# Refining a nanobody interface on a DUF4286 family protein

The target is a DUF4286 family protein from Planctomycetota, and the sequence shown may be only one of its domains.

Target sequence: MPRVSYTVTATLPDQPTRLDFVRWLKQGHTDAVICGGAASVEIVVIEEPASPPMVQVRYVFPDRTAYDRYVQHFAPALRAEGLRMFGPEKGVSMSRHLGTIQ

Starting nanobody, numbered sequentially along the chain: QVQLQESGGGLEQPGGSLRLSCATSGVILNIFFIGWYRQAPGKQRELVATFNKEDEIKYADFVEGRFTISRDNAKNTVYLQMNGLRPEDTAVYYCHAVELDSRTGLLYYYWGQGTQVTVSS

The two are predicted to dock like this:
């Protein structure tokens, strides 16, 4: 079965919030997604365009079954945590894309 | 209040073995994941090995089959068997647990104080 790409794009209101978000991702959040079935992660600070400040979190899952198990068993708590820590009340918006790696 | 206590660190020679233990005080009813991290001086803390709540095990790539995570639920203890030790395994090893409170959906994060592993060069 092919690998799955799961990308979260966060748009942040300013550079200090982006720094805090990257720190939070590194200090446990992305590790929890790895423990929930992702094979790898890249945290990418978007430099072009320079505005608005953005971060992409790019996960790879071994196959669609691993991604679906992650969504069933782990994603609800982790997404709720992300919303609590970095939600709209902090000026953060997020979009998500799921794809099959060719 | 949950507390994590590591033991079993020490000085070893290359190719040697150590067994780390993490005893948990208190009851963690809904473990989201539990396992081992390490931090060498001047480096970021990195995942070594974990169990998740679905009994799936994750090892970091650098483990290369040399370490084995296990647990004894009756003793509330998680182990890391470390074989084939190398000088680059020198670090403080931390037990880490994440609890899911299923009533609130909140995650609670616990760290031990760490145990030093030193592998001579």
């Amino acid at each position: 079965m092919p690998r799955v790409s799961y990308t979260v794009t966060a748009t942040l209101p300013d550079q200090p919030t982006r720094l805090d978000f990257v720190r939070w991702l590194k200090q446990g959040h992305t590790d929890a997604v790895i423990c929930g079935g992702a094979a790898s992660v890249e945290i990418v600070v978007i430099e072009e365009p320079a505005s608005p400040p953005m971060v992409q979190v790019r996960y790879v899952f071994p196959d669609r079954t691993a991604y679906d198990r992650y969504v069933q068993h782990f994603a609800p708590a982790l997404r709720a945590e992300g919303l609590r820590m970095f939600g709209p009340e902090k000026g953060v918006s997020m979009s998500r894309h799921l794809g099959t790696i060719q | 209040q949950v507390q994590l206590q590591e033991s079993g660190g020490g000085l070893e020679q290359p190719g040697g073995s150590l067994r780390l233990s993490c005893a948990t005080s208190g009851v963690i009813l809904n473990i989201f994941f539990i396992g081992w991290y390490r931090q060498a001086p001047g480096k970021q803390r990195e995942l070594v090995a974990t169990f998740n709540k679905e009994d799936e095990i994750k090892y970091a790539d650098f483990v290369e089959g040399r370490f084995t995570i296990s647990r004894d639920n009756a003793k509330n203890t998680v182990y890391l068997q470390m074989n084939g030790l190398r000088p680059e395994d020198t670090a403080v090893y931390y037990c880490h647990a994440v609890e899911l409170d299923s009533r609130t959906g909140l995650l609670y994060y616990y760290w031990g104080q760490g145990t030093q592993v030193t592998v001579s060069s």

Every structure, contact and outcome described here is computed by a model rather than measured in an assay, so whether any of these designs really binds is unknown.

## CDR1 and its neighbors

The first variant combines Phe32Met in CDR1 with Tyr109Leu in CDR3. It is predicted to destabilize the complex strongly, so the starting design stays the best so far. Phe32 rests against target residues Phe74, Ala77 and Leu78, whereas Met32 only grazes the first two. Tyr109 hydrogen-bonds to target Glu81; Leu109 drifts toward Gln27 and Gly28. A likely factor is that leucine's side chain cannot form a hydrogen bond.

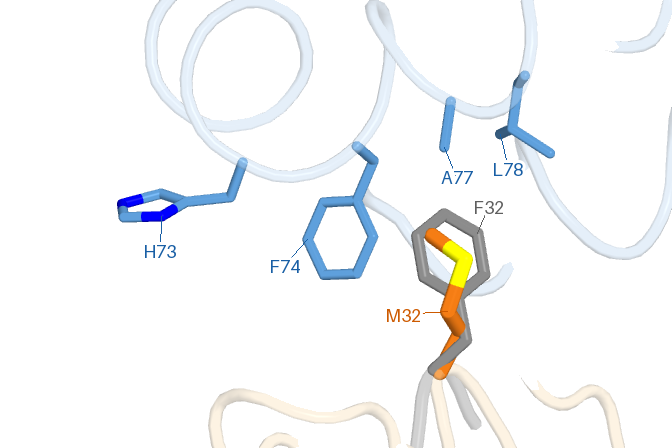
Phe32Met in the binder, with the old side chain gray, the new one orange, and target residues His73, Phe74, Ala77 and Leu78 blue. The close-ups each come from a single predicted structure, whose polar contacts are dashed; the text counts only contacts that most of the models share.

Next come Phe33Ile in CDR1 and Glu54Asp in CDR2. The modelled interaction is about as strong as before, and the starting design is kept. Ile33 still covers target Ala32 and Cys35. Asp54 keeps its hydrogen bond to target His73 but loses the salt bridge with Arg69, perhaps because its side chain is shorter. Binder Glu56 still pairs with Arg69, which may soften that loss.

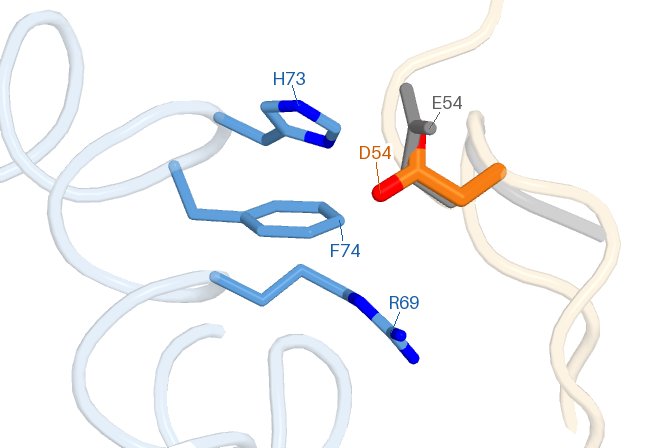
Glu54Asp in the binder, with target residues Arg69, His73 and Phe74.

## CDR2 along Ile34, Cys35 and His73

Asn52Leu and Lys58Trp both fall in CDR2. Together they underperform the best design so far by a wide margin in silico and are dropped. Asn52 hydrogen-bonds to the backbone of target Cys35, and Lys58 to that of Ala38. Leu52 and Trp58 still touch the target, at Cys35 and Phe74 and at Ile34 and Cys35, but both hydrogen bonds vanish. The probable cost is polar backbone left without a partner.

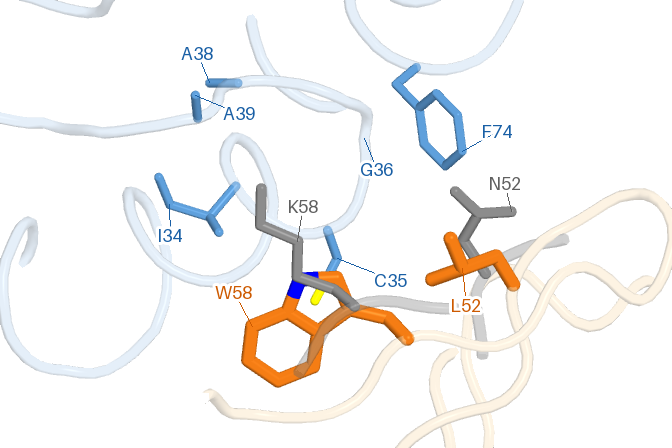
Asn52Leu and Lys58Trp in the binder, with target residues Ile34, Cys35, Gly36, Ala38, Ala39 and Phe74.

Lys53Asn is paired with Lys58Asp, again in CDR2. Binding is predicted to be badly impaired, and the starting design remains the reference. Lys53 had bonded to the backbone of target His73 while lying over His73 and Phe74; Lys58 had reached Ile34 and Ala38. The model settles on no reliable position for either replacement. Both lysines' contacts are therefore in doubt, and shorter side chains may simply reach less far.

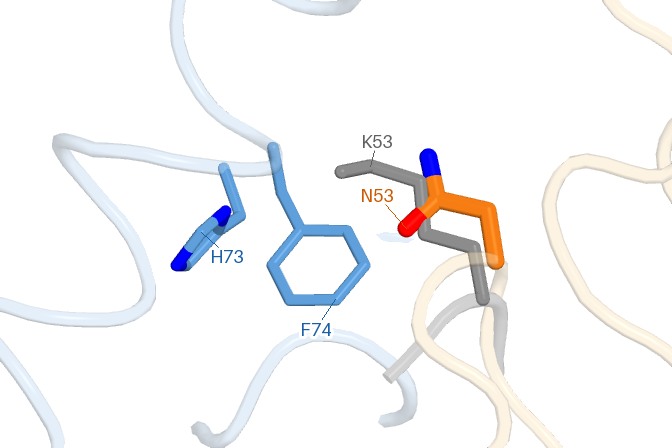
Lys53Asn in the binder, with target residues His73 and Phe74.

Lys53Arg in CDR2 joins Leu107Phe in CDR3. The modelled interaction becomes far weaker, and the pair is not carried forward. Arg53 keeps the positive charge and its contact with target Phe74, but not the hydrogen bond to His73. Phe107 actually touches more of the target than Leu107 did, adding Leu78 and Glu81 to Ala77. The lost hydrogen bond is the more plausible culprit, though the two mutations are not separated.

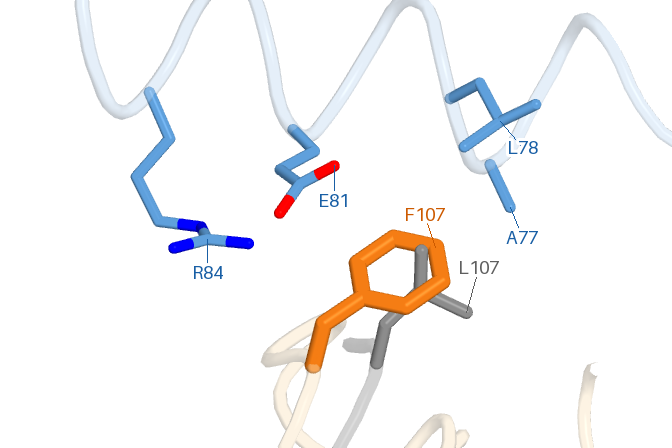
Leu107Phe in the binder, with target residues Ala77, Leu78, Glu81 and Arg84.

## CDR3 beside Pro76 and Arg84

Two neighbors in CDR3 change at once: Gly105Trp and Leu106Arg. The variant is predicted to stabilize the complex and becomes the best design so far. Gly105 had scarcely met the target, while Trp105 lies against Pro76 and Ala77. Arg106 still leans on target Arg84, as Leu106 did, despite sharing its positive charge. The added nonpolar contact at 105 may help, but the pair was tried only together.

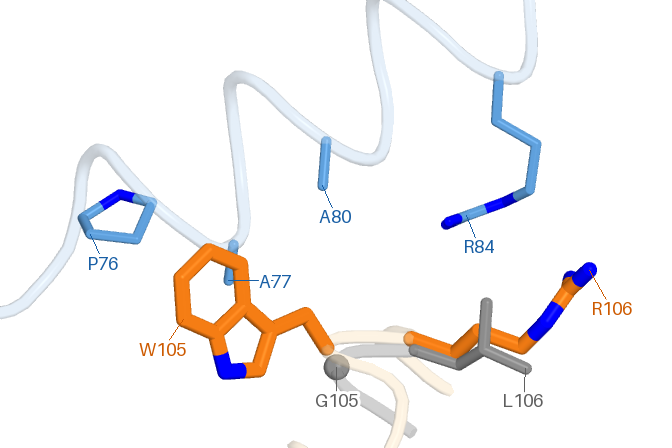
Gly105Trp and Leu106Arg in the binder, with target residues Pro76, Ala77, Ala80 and Arg84.

Building on that design, Phe33Gly in CDR1 is combined with Leu107Phe in CDR3. The result is a large predicted loss of stability, and the Trp105/Arg106 design is kept. Gly33 only brushes target Cys35, and the contact with Ala32 is gone. Phe107 again spreads over Ala77, Leu78 and Glu81. Glycine has no side chain to fill the space, a reasonable explanation for at least part of the drop.

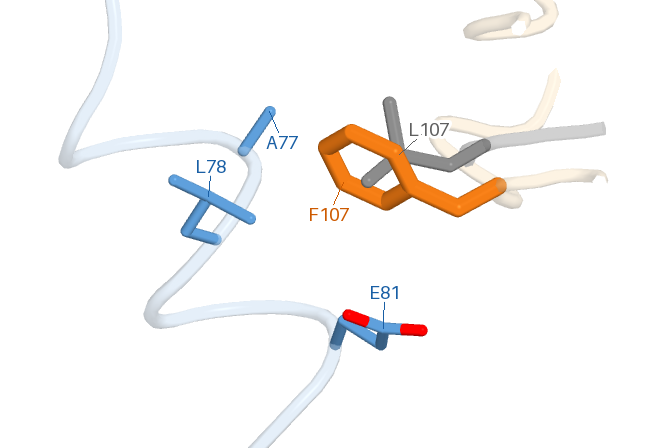
Leu107Phe in the binder, with target residues Ala77, Leu78 and Glu81.

Thr50Asn in CDR2 is tried with Trp105Leu in CDR3. This variant outperforms the best design so far in silico and replaces it. Asn50 touches target Cys35 just as Thr50 did. Leu105 keeps Pro76 but exchanges Ala77 for Ala80, and binder Phe33 and Leu47 gain contacts with target Phe74 and Cys35. A smaller nonpolar side chain may suit position 105 well, although the credit cannot be divided between the two mutations.

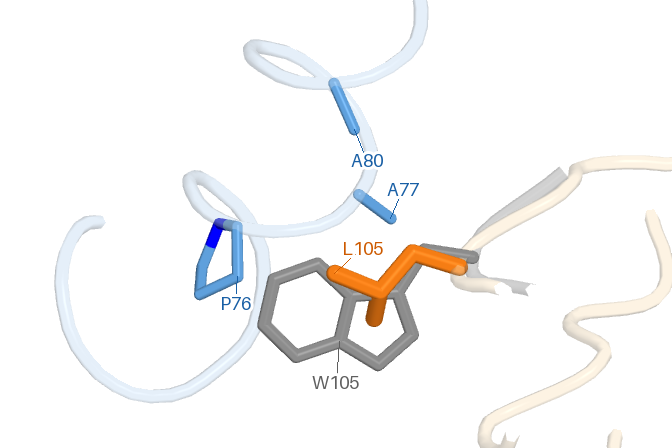
Trp105Leu in the binder, with target residues Pro76, Ala77 and Ala80.

## Lys53, Lys58 and the CDR1 aromatics

Lys53Pro in CDR2 accompanies Leu107Met in CDR3. The complex is predicted to be much less stable, and the Asn50/Leu105/Arg106 design stays in place. Lys53 hydrogen-bonds to both the side chain and the backbone of target His73; Pro53 retains only Phe74. Met107 gains Leu78 and Glu81 beside Ala77. Proline's side chain cannot form hydrogen bonds, which probably matters more than the extra contacts.

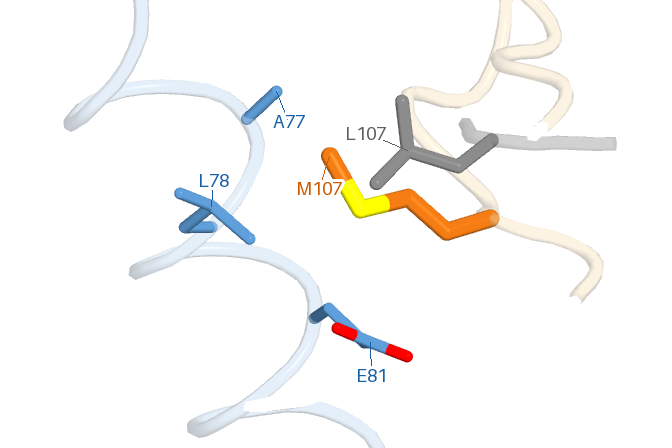
Leu107Met in the binder, with target residues Ala77, Leu78 and Glu81.

Phe32Asp in CDR1 and Lys58Tyr in CDR2 form the next variant. It falls far behind the best design so far in silico, which therefore stands. Phe32 had covered target Phe74, Ala77 and Leu78, and Lys58 had touched Ile34 and Cys35. Neither new side chain is placed with confidence. A charged aspartate is a poor match for the nonpolar surface that met Phe32, a likely contributor.

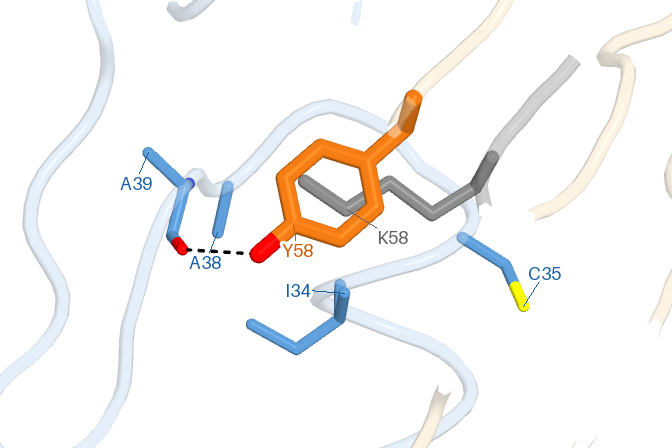
Lys58Tyr in the binder, with target residues Ile34, Cys35, Ala38 and Ala39.

Phe33Leu in CDR1 is joined by Lys58Arg in CDR2. Predicted binding is essentially unchanged, so the best design so far is retained. Leu33 keeps target Ala32 and Cys35 but gives up Phe74. Arg58 still touches Ile34 and Cys35 and adds hydrogen bonds to the backbone of Ile34, Ala38 and Ala39. These gains and losses may roughly cancel.

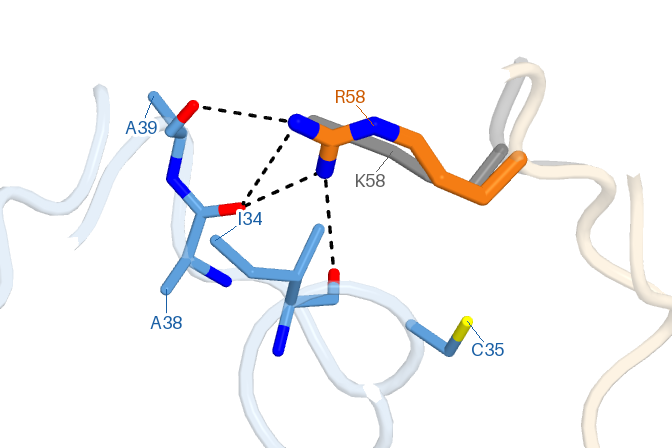
Lys58Arg in the binder, with target residues Ile34, Cys35, Ala38 and Ala39.

## CDR3 on the alanines, CDR2 on Arg69 and Cys35

Leu105Phe and Leu107Lys both sit in CDR3. They are predicted to impair binding severely and are set aside. Phe105 holds target Pro76 and Ala80, adds Ala77, and hydrogen-bonds to Arg84 through its own backbone. Lys107 swaps contact with Ala77 for a salt bridge to Glu81. That new charge pair evidently does not compensate in the model, perhaps because a charged group replaces a nonpolar one beside Ala77.

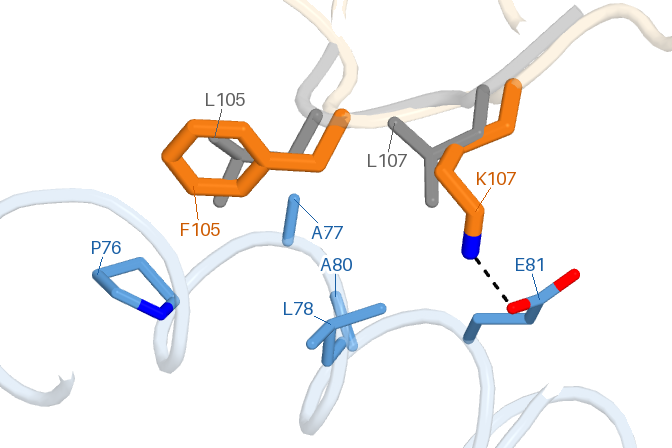
Leu105Phe and Leu107Lys in the binder, with target residues Pro76, Ala77, Leu78, Ala80 and Glu81.

Glu54Arg and Glu56Ser alter two acidic residues of CDR2. The modelled interaction weakens greatly, leaving the best design so far unchanged. Arg54 still reaches target His73 and Phe74, but it places a positive charge near Arg69. Glu56 had formed a salt bridge with that same arginine, and Ser56 makes no lasting contact. Lost charge pairing with Arg69 is the likely reason.

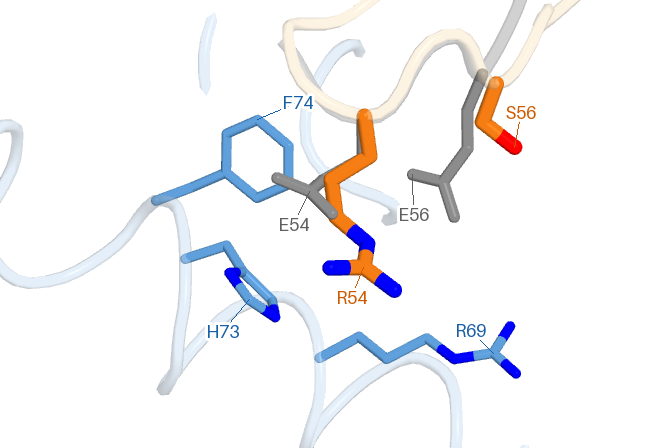
Glu54Arg and Glu56Ser in the binder, with target residues Arg69, His73 and Phe74.

Asn50Phe in CDR2 is tested with Leu100Ile in CDR3. There is no clear predicted change, and the best design so far is kept. Phe50 touches target Cys35, as Asn50 did, and Ile100 grazes Ala77 much like Leu100. Nearby, binder Leu105 trades Ala80 for Ala77. With the direct contacts so alike, a neutral result is unsurprising.

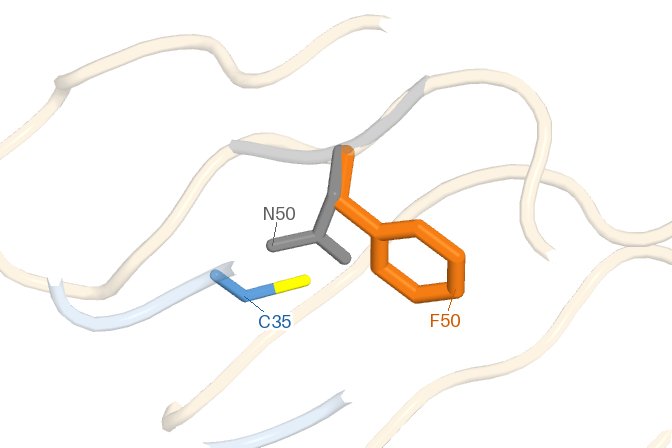
Asn50Phe in the binder, with target residue Cys35.

## CDR1 and CDR3 around Phe74 and Glu81

Phe32Trp in CDR1 comes with Tyr109His in CDR3. The variant is predicted to destabilize the complex by a large margin and goes no further. Trp32 preserves the contacts with target Phe74, Ala77 and Leu78. His109, however, leaves Glu81 and bonds to the backbone of Gly28 instead. Losing the Glu81 partner is a plausible cause, though the larger ring at 32 cannot be cleared.

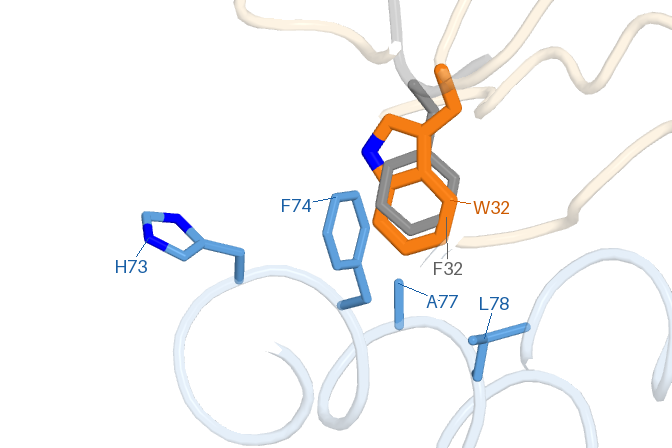
Phe32Trp in the binder, with target residues His73, Phe74, Ala77 and Leu78.

Leu107His and Tyr109Arg change CDR3 at two nearby positions. In silico the pair underperforms heavily, so the best design so far holds. Leu107 had met target Ala77, and Tyr109 had bonded to Glu81. The model gives neither replacement a dependable position, so the contacts cannot say why the variant fares poorly. Arginine's charge, opposite to that of Glu81, is at least no evident rescue.

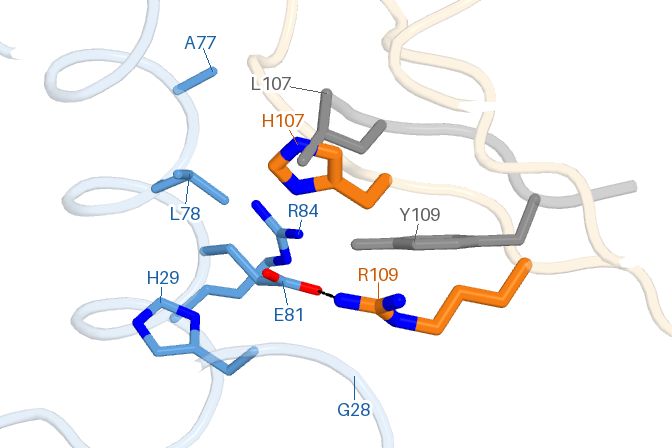
Leu107His and Tyr109Arg in the binder, with target residues Gly28, His29, Ala77, Leu78, Glu81 and Arg84.

Phe32Met in CDR1 is combined with Arg106Asp in CDR3. Predicted binding drops sharply, and the variant is not adopted. Met32 holds on to target Phe74 but loses Ala77 and Leu78. Asp106 turns a like-charge approach to Arg84 into a salt bridge, yet the complex is still modelled as much weaker. The missing aromatic surface at 32 may outweigh that gain.

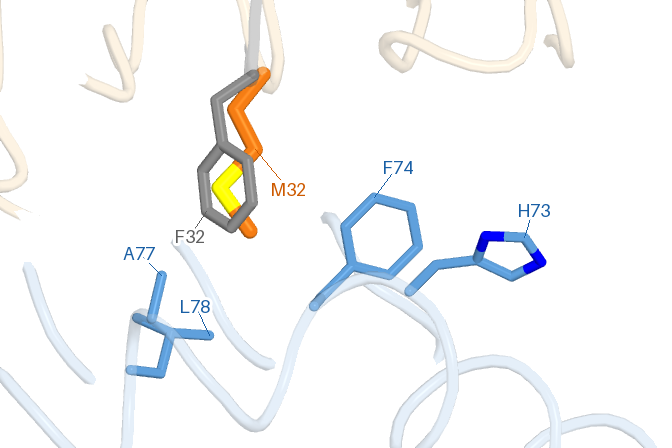
Phe32Met in the binder, with target residues His73, Phe74, Ala77 and Leu78.

## The overall best design

The best design overall is the one carrying Thr50Asn/Gly105Leu/Leu106Arg relative to the start, and it is predicted to bind better than the starting nanobody.

Final nanobody: QVQLQESGGGLEQPGGSLRLSCATSGVILNIFFIGWYRQAPGKQRELVANFNKEDEIKYADFVEGRFTISRDNAKNTVYLQMNGLRPEDTAVYYCHAVELDSRTLRLYYYWGQGTQVTVSS

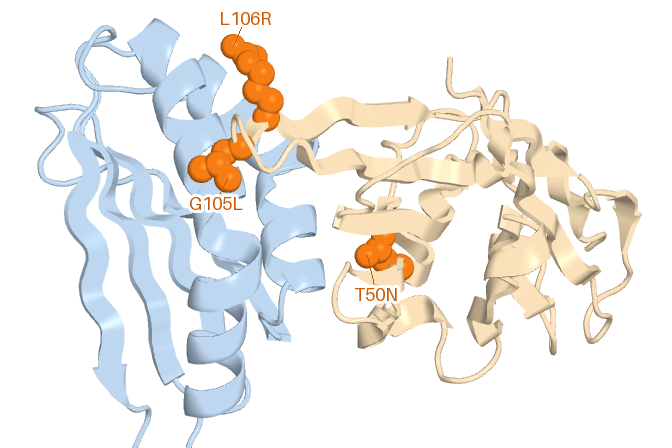
The whole final complex, with the target pale blue, the binder pale orange, and the side chains that differ from the start as orange spheres.

## What this target wants from a binder

The predictions favor an aromatic Phe32 over target Phe74, Ala77 and Leu78: Met, Asp and Trp all appear in much weaker variants, even though Trp keeps the contacts. Position 33 wants nonpolar bulk; Ile and Leu are tolerated, while Gly appears in a poor variant.

In CDR2, the predictions favor Lys53 for hydrogen bonding to His73, and Asn52 for the backbone of Cys35. A long, positively charged side chain seems best at 58, where Arg is tolerated but Trp, Asp and Tyr are not supported. Acidic residues at 54 and 56 suit Arg69, and a positive charge there is best avoided. Position 50 is permissive.

In CDR3, a nonpolar residue at 105 suits Pro76 and the nearby alanines, with Leu in the best design. Arg106 is acceptable beside Arg84, though its own effect is unknown. Leu107 and Tyr109 are best left alone: every replacement tried at either was predicted to be much worse, even where new contacts formed. Since almost all these mutations were tested in pairs, each preference is a lead, not a proven single-residue effect.